# Mutating a minibinder against ribosome small subunit-dependent GTPase A

The target was ribosome small subunit-dependent GTPase A from Bacteroidota, possibly a single domain of it. The site spanned a helix, several strands and their adjoining loops.

Target sequence: MDQALLLITLIEPVTRTMFIDRFLVSAEAYRIPIQLVFNKIDVLSEEQLAELKKLQQKYENIGYQTYAISAYNQDDIAIIRSILQNKVSVISGHSGVGKSTLINAVDSHLQLKTGEISSSHQSGKHTTTFAEMFPLQFGGYIIDTPGVRGFGLVDIQKEELGHYFKEIFEYSHHCKFNNCYHIQEPNCAVCKAVADGKIDANRYENYVRLYLDEDTKHRL

Starting binder: MLEEAKARLRREYSRYDPAVLERILAGAESFIRFAGIDPDSPGAVELLERFVETEAAELERRAR

The predicted pose of the binder on its target:
Amino acid sequence: MDQALLLITLIEPVTRTMFIDRFLVSAEAYRIPIQLVFNKIDVLSEEQLAELKKLQQKYENIGYQTYAISAYNQDDIAIIRSILQNKVSVISGHSGVGKSTLINAVDSHLQLKTGEISSSHQSGKHTTTFAEMFPLQFGGYIIDTPGVRGFGLVDIQKEELGHYFKEIFEYSHHCKFNNCYHIQEPNCAVCKAVADGKIDANRYENYVRLYLDEDTKHRL
Amino acid sequence: MLEEAKARLRREYSRYDPAVLERILAGAESFIRFAGIDPDSPGAVELLERFVETEAAELERRAR
């Protein structure tokens, strides 16, 4: 069983929802199960923890599994082990989200280094090297690949984009027109759901930005 | 490389339902592309082999 874990930090670095939503679009397009893992909760204030809980709830309401963890908490590490056990998993996230720290805490024999392929061969499109697969002592594999982006930069057609936002797709069944793209069309059920607060406004904003984004052609 | 590996895996795992095996192979290829791994690389072949091995082991665990 394959999956992707997206590591997210509220601060240091800030993981913006556009980054999360682009990753989710790509994973939905490839039908990859996703775990959203909010890391470094040990450095958050009470106000930041409340903010993180709201973000978790937002994605859980959409239908995504979320976890909030610290790599220094053994109960949290045990949860991550159970998620990874007997699976082939890719782990993604911004530089500095604590990926190597978490992986080493989960399986100390892996000894992954920050000297990950920040060897930084900026061909940018593919890894020019092999993906490295690391067996886990408790069963399964972690894939370390310098080229993993998971951002729907590839040939996702505009007409299909709404299919990869789960809640937008669900409400799209109630649109009057089969070819509705949910951008200012009359009698659009998605637009109404956003106005009524049933679809998160930031999710919809990110959908519109991706739909109108000319830059996807330049990121290949 | 990947098509040759798939042909070999079909023979190696012929004891499994062909429809199940084809779904596993298709899922592995989709994962390779999602991960940004060059499908013409030895790394893609290795991942395909590990994915099939892992799925087969999971099928056997569920039968218990």
């Amino acid at each position: 069983m394959d999956q992707a874990l997206l590591l997210i930090t509220l601060i240091e670095p800030v993981t913006r929802t556009m980054f999360i939503d682009r990753f989710l679009v790509s994973a939905e397009a490839y039908r990859i199960p996703i775990q959203l893992v909010f890391n470094k909760i040990d450095v958050l204030s009470e106000e930041q923890l409340a903010e993180l809980k709201k973000l978790q709830q937002k994605y859980e309401n959409i239908g995504y599994q979320t976890y909030a963890i610290s790599a220094y908490n053994q109960d949290d590490i045990a949860i991550i082990r159970s998620i990874l056990q007997n699976k082939v998993s890719v782990i993604s996230g911004h530089s500095g989200v604590g990926k190597s720290t978490l992986i080493n805490a989960v399986d100390s024999h892996l000894q992954l280094k920050t000297g990950e392929i920040s060897s930084s061969h900026q061909s940018g499109k593919h890894t020019t090297t092999f993906a490295e697969m690391f067996p886990l002592q408790f069963g399964g594999y972690i894939i370390d690949t310098p080229g993993v982006r998971g951002f729907g930069l590839v040939d996702i057609q505009k007409e299909e984009l709404g299919h990869y936002f789960k809640e937008i797709f669900e409400y799209s069944h109630h649109c009057k027109f089969n070819n509705c793209y949910h951008i200012q069309e009359p009698n659009c059920a998605v637009c109404k759901a956003v106005a009524d607060g049933k679809i998160d406004a930031n999710r919809y904003e990110n959908y519109v930005r991706l739909y109108l984004d000319e830059d996807t052609k330049h990121r290949l | 490389m990947l098509e040759e590996a798939k042909a070999r895996l079909r023979r190696e795992y012929s004891r499994y339902d062909p429809a199940v095996l084809e779904r596993i192979l298709a899922g592995a290829e989709s994962f390779i592309r999602f991960a940004g791994i060059d499908p013409d690389s030895p790394g893609a072949v290795e991942l395909l082999e590990r994915f099939v091995e892992t799925e087969a082991a999971e099928l056997e665990r569920r039968a218990r």

The 64-residue binder met this site mainly through its second and third helices. All structures and outcomes here were computed, so every statement about binding is a prediction from a modeled interface.

## R33Q+F34L

For the R33Q+F34L variant, the interface was predicted to bind far worse. Binder Arg33 had rested on target Tyr30, and binder Phe34 had filled a largely hydrophobic pocket lined by Ala4, Phe23, Ser26, Ala27, Tyr30, Ile32 and Val90. No reliable pose emerged; leucine may have underfilled the pocket.

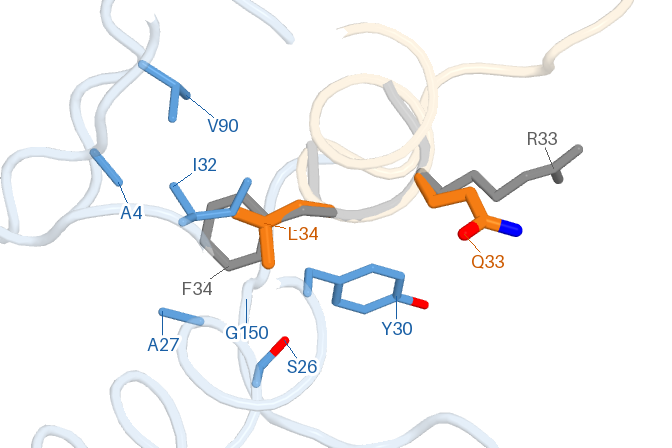
R33Q+F34L, overlaid on the earlier pose near target Tyr30 and Ile32, with old side chains gray, new ones orange and target residues blue. In every panel, a dashed line is a polar contact in that particular model; the text follows the consensus of the predictions, so the two can differ.

## F34E+R61L

Under F34E+R61L, predicted affinity fell steeply, and the binder could not be placed reliably. In the old pose, glutamate would have buried a charge in that pocket, a likely penalty. Binder Arg61, which had lain against target Asn86, was also gone.

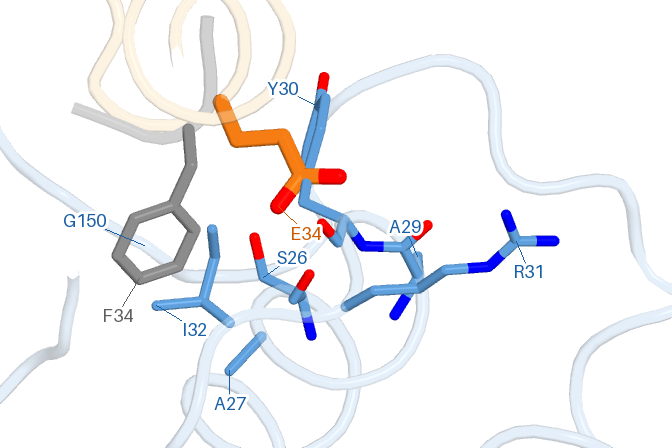
F34E, overlaid on the earlier pose near target Ser26, Tyr30 and Ile32.

## S30A+F31L

With S30A+F31L, the binder was expected to grip less well. Binder Ser30 had hydrogen-bonded to the backbone of target Tyr30, while binder Phe31 had covered Asp2, Ile32, Val88, Val90 and Ile143. The variant's pose was too uncertain to show which change mattered.

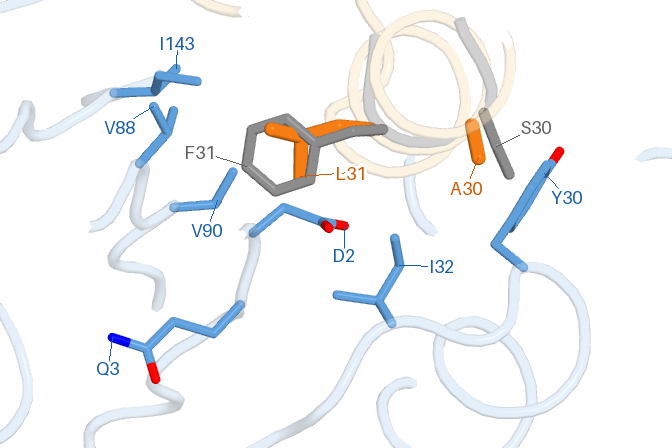
S30A+F31L beside target Tyr30, Ile32, Val88 and Val90.

## F34Y+G36T

The F34Y+G36T variant was predicted to bind far worse, and it found no dependable pose. Tyrosine's hydroxyl may have suited the hydrophobic pocket poorly. Binder Gly36 had made no lasting target contact, though threonine could have strained its loop.

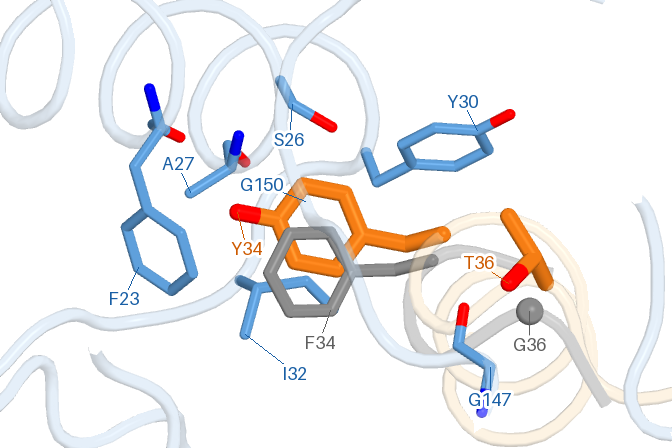
F34Y+G36T, overlaid on the earlier pose near target Phe23, Tyr30 and Gly147.

## F34E+F51I

Computed affinity dropped sharply under F34E+F51I, leaving the pose unresolved. Besides the pocket ring, the binder lost Phe51, which had leaned on target Asp2 and Val88. The starting design remained the running best.

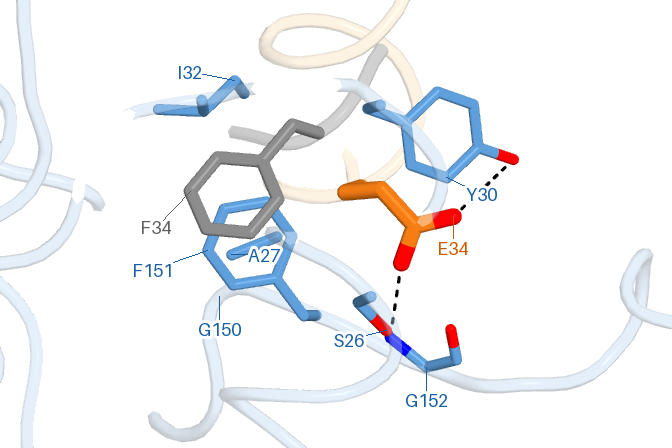
F34E among target Ser26, Tyr30, Ile32 and Phe151.

## S30A+T54V

With S30A+T54V, the predicted grip improved, giving a new running best. Binder Ala30 gave up serine's hydrogen bond and only grazed target Tyr30 and Ile32. Binder Thr54 had touched Lys87 and Val88; valine, with a methyl for the hydroxyl, met Val88, Met133 and Tyr141, plausibly a better match for that nonpolar patch.

The pose also shifted. Binder Phe31 traded target Asp2, Ile32 and Val88 for Met1 and Thr145, and binder Ala35 reached Val148.

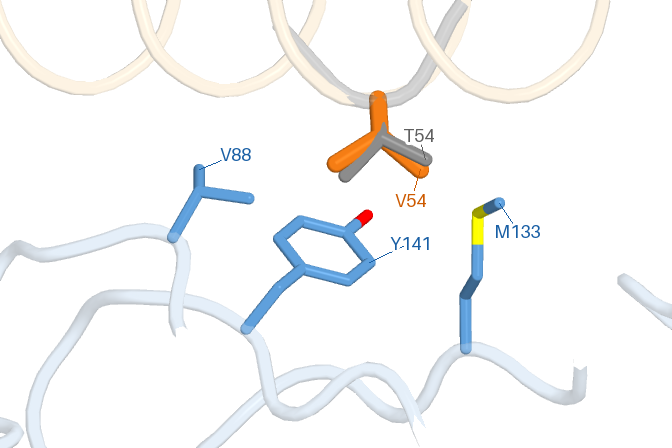
T54V beside target Val88, Met133 and Tyr141, with the old binder overlaid on the new pose.

## F51V+R61Q

For the F51V+R61Q variant, modeled binding was weaker. Binder Phe51 had by now been covering target Met1, Met133 and Ile143, whereas valine just brushed Met133. Binder Gln61 lost arginine's hydrogen bond to target Asn86. Both replacements were probably too short.

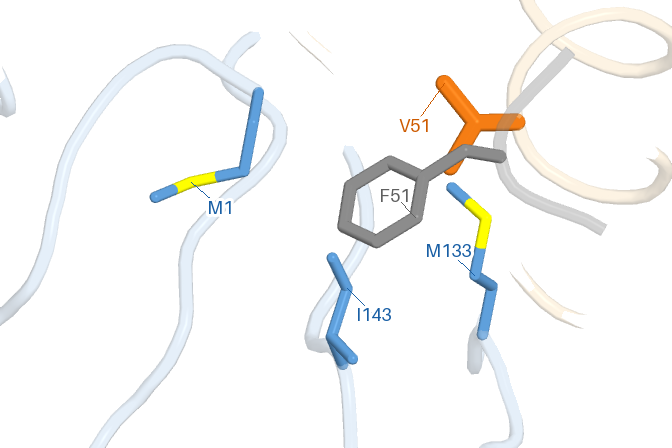
F51V near target Met1, Met133 and Ile143.

## F34Y+R50I

Under F34Y+R50I, predicted affinity declined steeply, with no trustworthy pose. Binder Arg50 had stretched across target His126, Thr128 and Met133, a difficult reach for isoleucine. This second setback with tyrosine at binder position 34 again suggested an unwelcome hydroxyl.

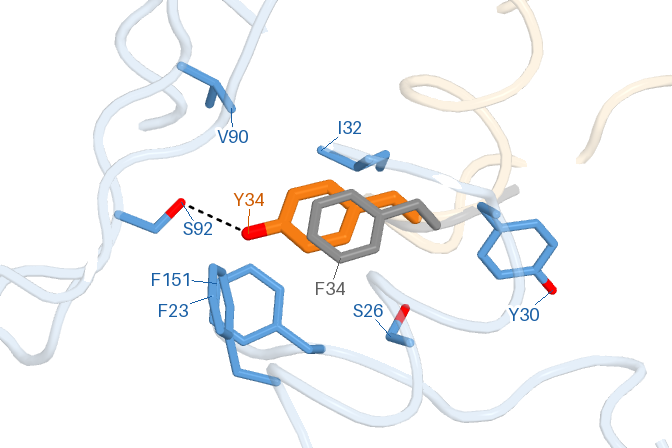
F34Y among target Phe23, Tyr30, Ile32 and Val90.

## G43Y+R61Q

With G43Y+R61Q, the binder was expected to hold far less well, and its placement was uncertain. Binder Gly43 had skimmed target Phe130, so a rigid ring may have crowded that spot. The arginine that bonded to target Asn86 was also missing.

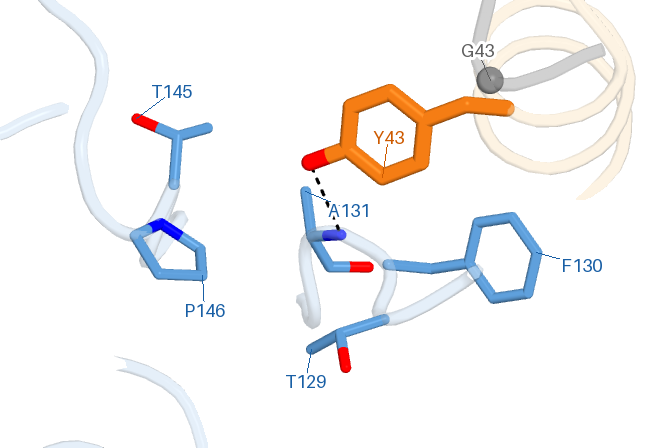
G43Y near target Thr129, Phe130 and Ala131.

## R33N+R62W

The R33N+R62W variant was predicted to bind worse. Binder Asn33 still touched target Tyr30 but lacked arginine's salt bridge to Asp155, and binder Trp62 lost arginine's hydrogen bond to the Asn86 backbone. The pose moved, also breaking binder Arg61's bond to Asn86. These polar losses probably outweighed a new contact between binder Phe34 and target Ala4.

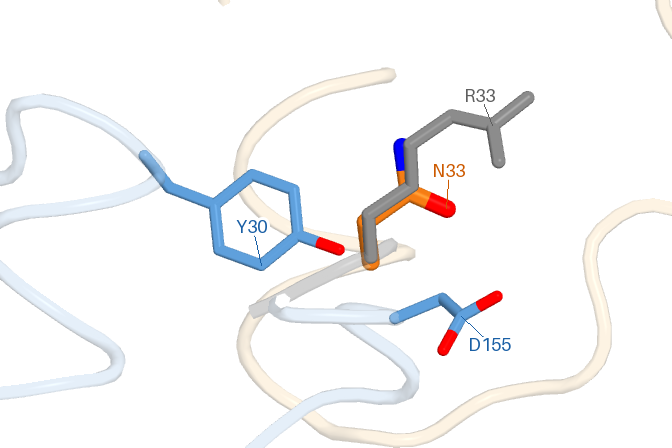
R33N beside target Tyr30 and Asp155.

## R50L+E55I

Computed affinity went down under R50L+E55I, and no pose was convincing. Leucine replaced the long binder Arg50 near target His126, Thr128 and Met133. Binder Glu55 had touched Val88 and hydrogen-bonded to the Met1 backbone, a bond isoleucine's side chain cannot make.

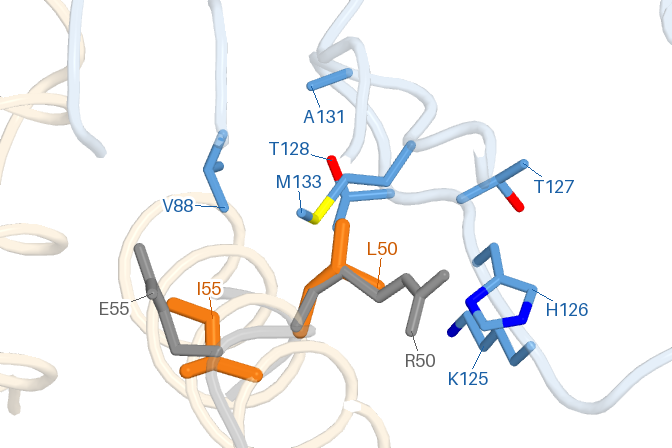
R50L+E55I near target Val88, His126, Thr128 and Met133.

## F31L+L47V

With F31L+L47V, the modeled grip tightened, and this became the running best. The pose shifted, moving binder position 31 from target Met1, Val90 and Thr145 onto Asp2, Ile32, Val88, Val90 and Ile143. Binder Val47 settled against Met133 and Ile143, where leucine had only grazed Thr128, Ala131 and Met133.

Binder Phe34 gained Ala4 and Val90, though binder Phe51 left Met1 and Met133. The smaller side chains may have let the helices seat more closely. F31L had fared poorly alongside S30A earlier, so its value apparently depended on context.

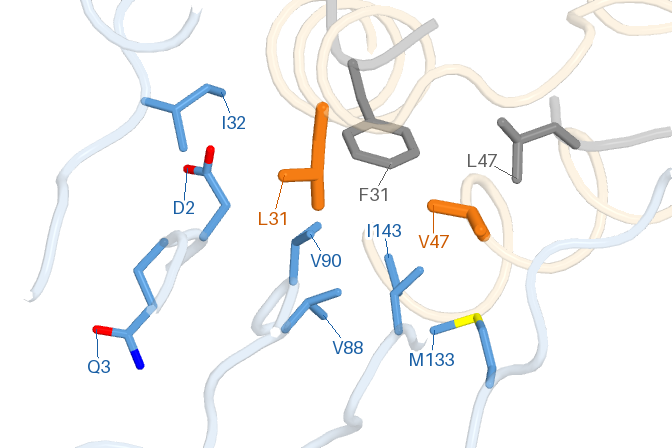
F31L+L47V against target Ile32, Val88, Val90, Met133 and Ile143.

## A26D+A30R

For the A26D+A30R variant, predicted binding improved, and both mutations were carried forward. Binder position 26 stayed clear of the target. Binder Arg30 restored the hydrogen bond to the target Tyr30 backbone and lay along target Arg31, despite their like charges. Binder Asp38 also gained a backbone hydrogen bond with Thr128 and contact with Thr129. Arginine seemed the likelier contributor, but it was not tested alone.

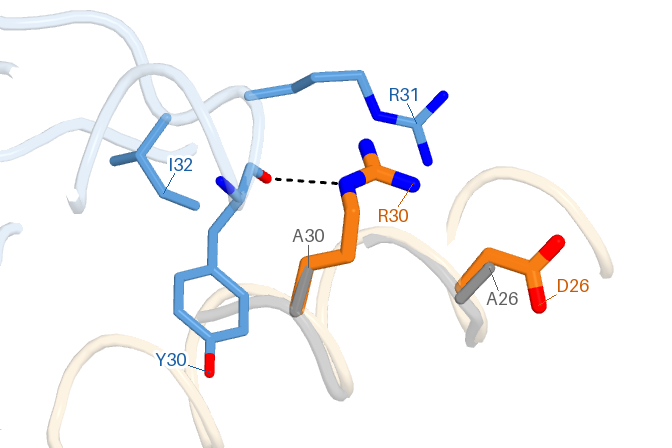
A26D+A30R with target Tyr30, Arg31 and Ile32.

## R33F+E53R

Under R33F+E53R, expected affinity fell a long way. Binder Phe33 kept the contact with target Tyr30, but binder Arg53 lost glutamate's hydrogen bond to Tyr141, and binder Arg61 left Asn86. Binder Arg30 gained a bond to the target Arg31 backbone. These modest changes did not fully explain so large a drop.

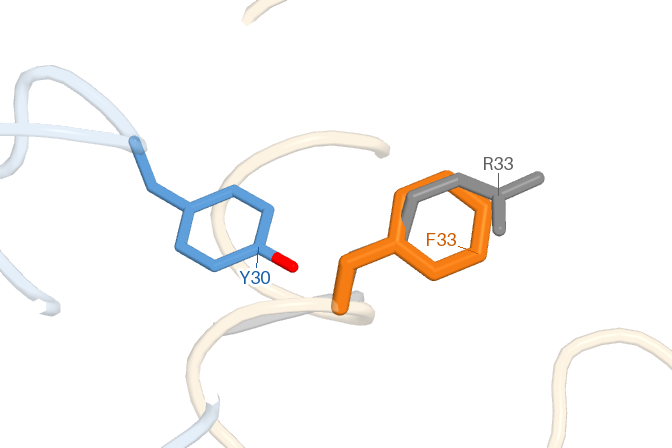
R33F beside target Tyr30.

## G43L

With G43L, the binder was predicted to grip better, making it the running best. Binder Gly43 had scarcely reached target Thr129 and Ala131, whereas leucine sat against Ala131. This lone mutation helped even though binder Asp38 lost its contacts with Thr128 and Thr129. Leucine probably filled a gap that the bulkier tyrosine may have overfilled.

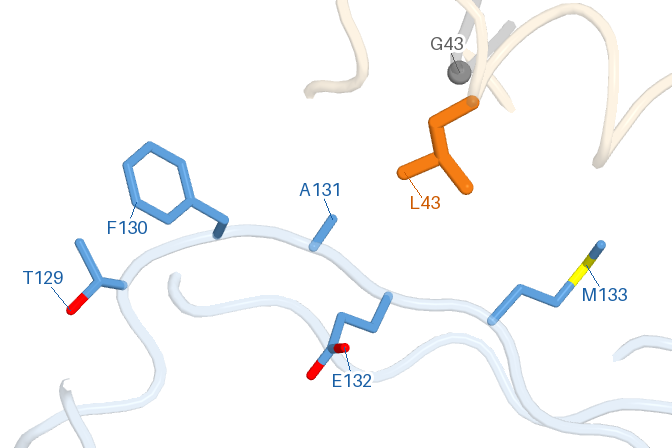
G43L near target Thr129, Ala131 and Met133.

## R30K+R50Q

The R30K+R50Q variant was computed to bind far worse. Binder Lys30 lost arginine's bond to the target Tyr30 backbone and its packing against Arg31, yet stayed near that positive charge, perhaps leaving repulsion uncompensated. Binder Gln50 kept the Met133 and Tyr141 contacts and hydrogen-bonded to Tyr141, while binder Glu53 lost its own bond there.

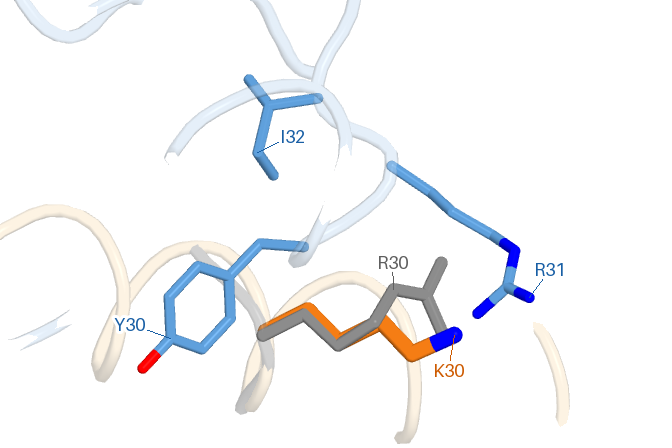
R30K beside target Tyr30, Arg31 and Ile32.

## The final design

The best design carried A26D+S30R+F31L+G43L+L47V+T54V. It was predicted to bind far better than the start, with a confidently modeled interface.

Final binder: MLEEAKARLRREYSRYDPAVLERILDGAERLIRFAGIDPDSPLAVEVLERFVEVEAAELERRAR

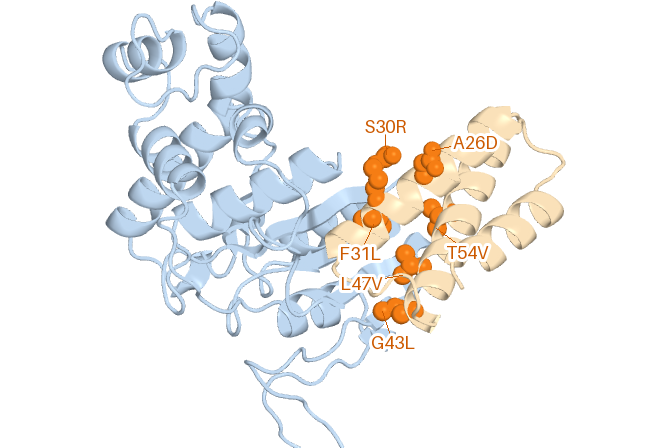
The final complex, with the target pale blue, the binder pale orange and side chains that differ from the start as orange spheres.

## What this target wants

The predictions favored a hydrophobic center, with binder Phe34 in the pocket around target Phe23, Tyr30 and Ile32. Every variant with leucine, glutamate or tyrosine there fared far worse, though each carried a second mutation. Across the target's strands, they favored binder Leu31, Val47 and Val54 together with the ring of Phe51. Binder Leu43, against target Ala131, was the only gain traced to one mutation.

At the rim, the predictions favored long or charged binder side chains: Arg30 at the target Tyr30 backbone, Arg33 on Tyr30, Arg50 across Met133 and Tyr141, Glu53 at Tyr141, Glu55 at the Met1 backbone and Arg61 at Asn86. They argued against trading these for nonpolar or shorter residues, placing lysine beside target Arg31, or putting tyrosine at binder position 43, although that evidence all came from paired mutations.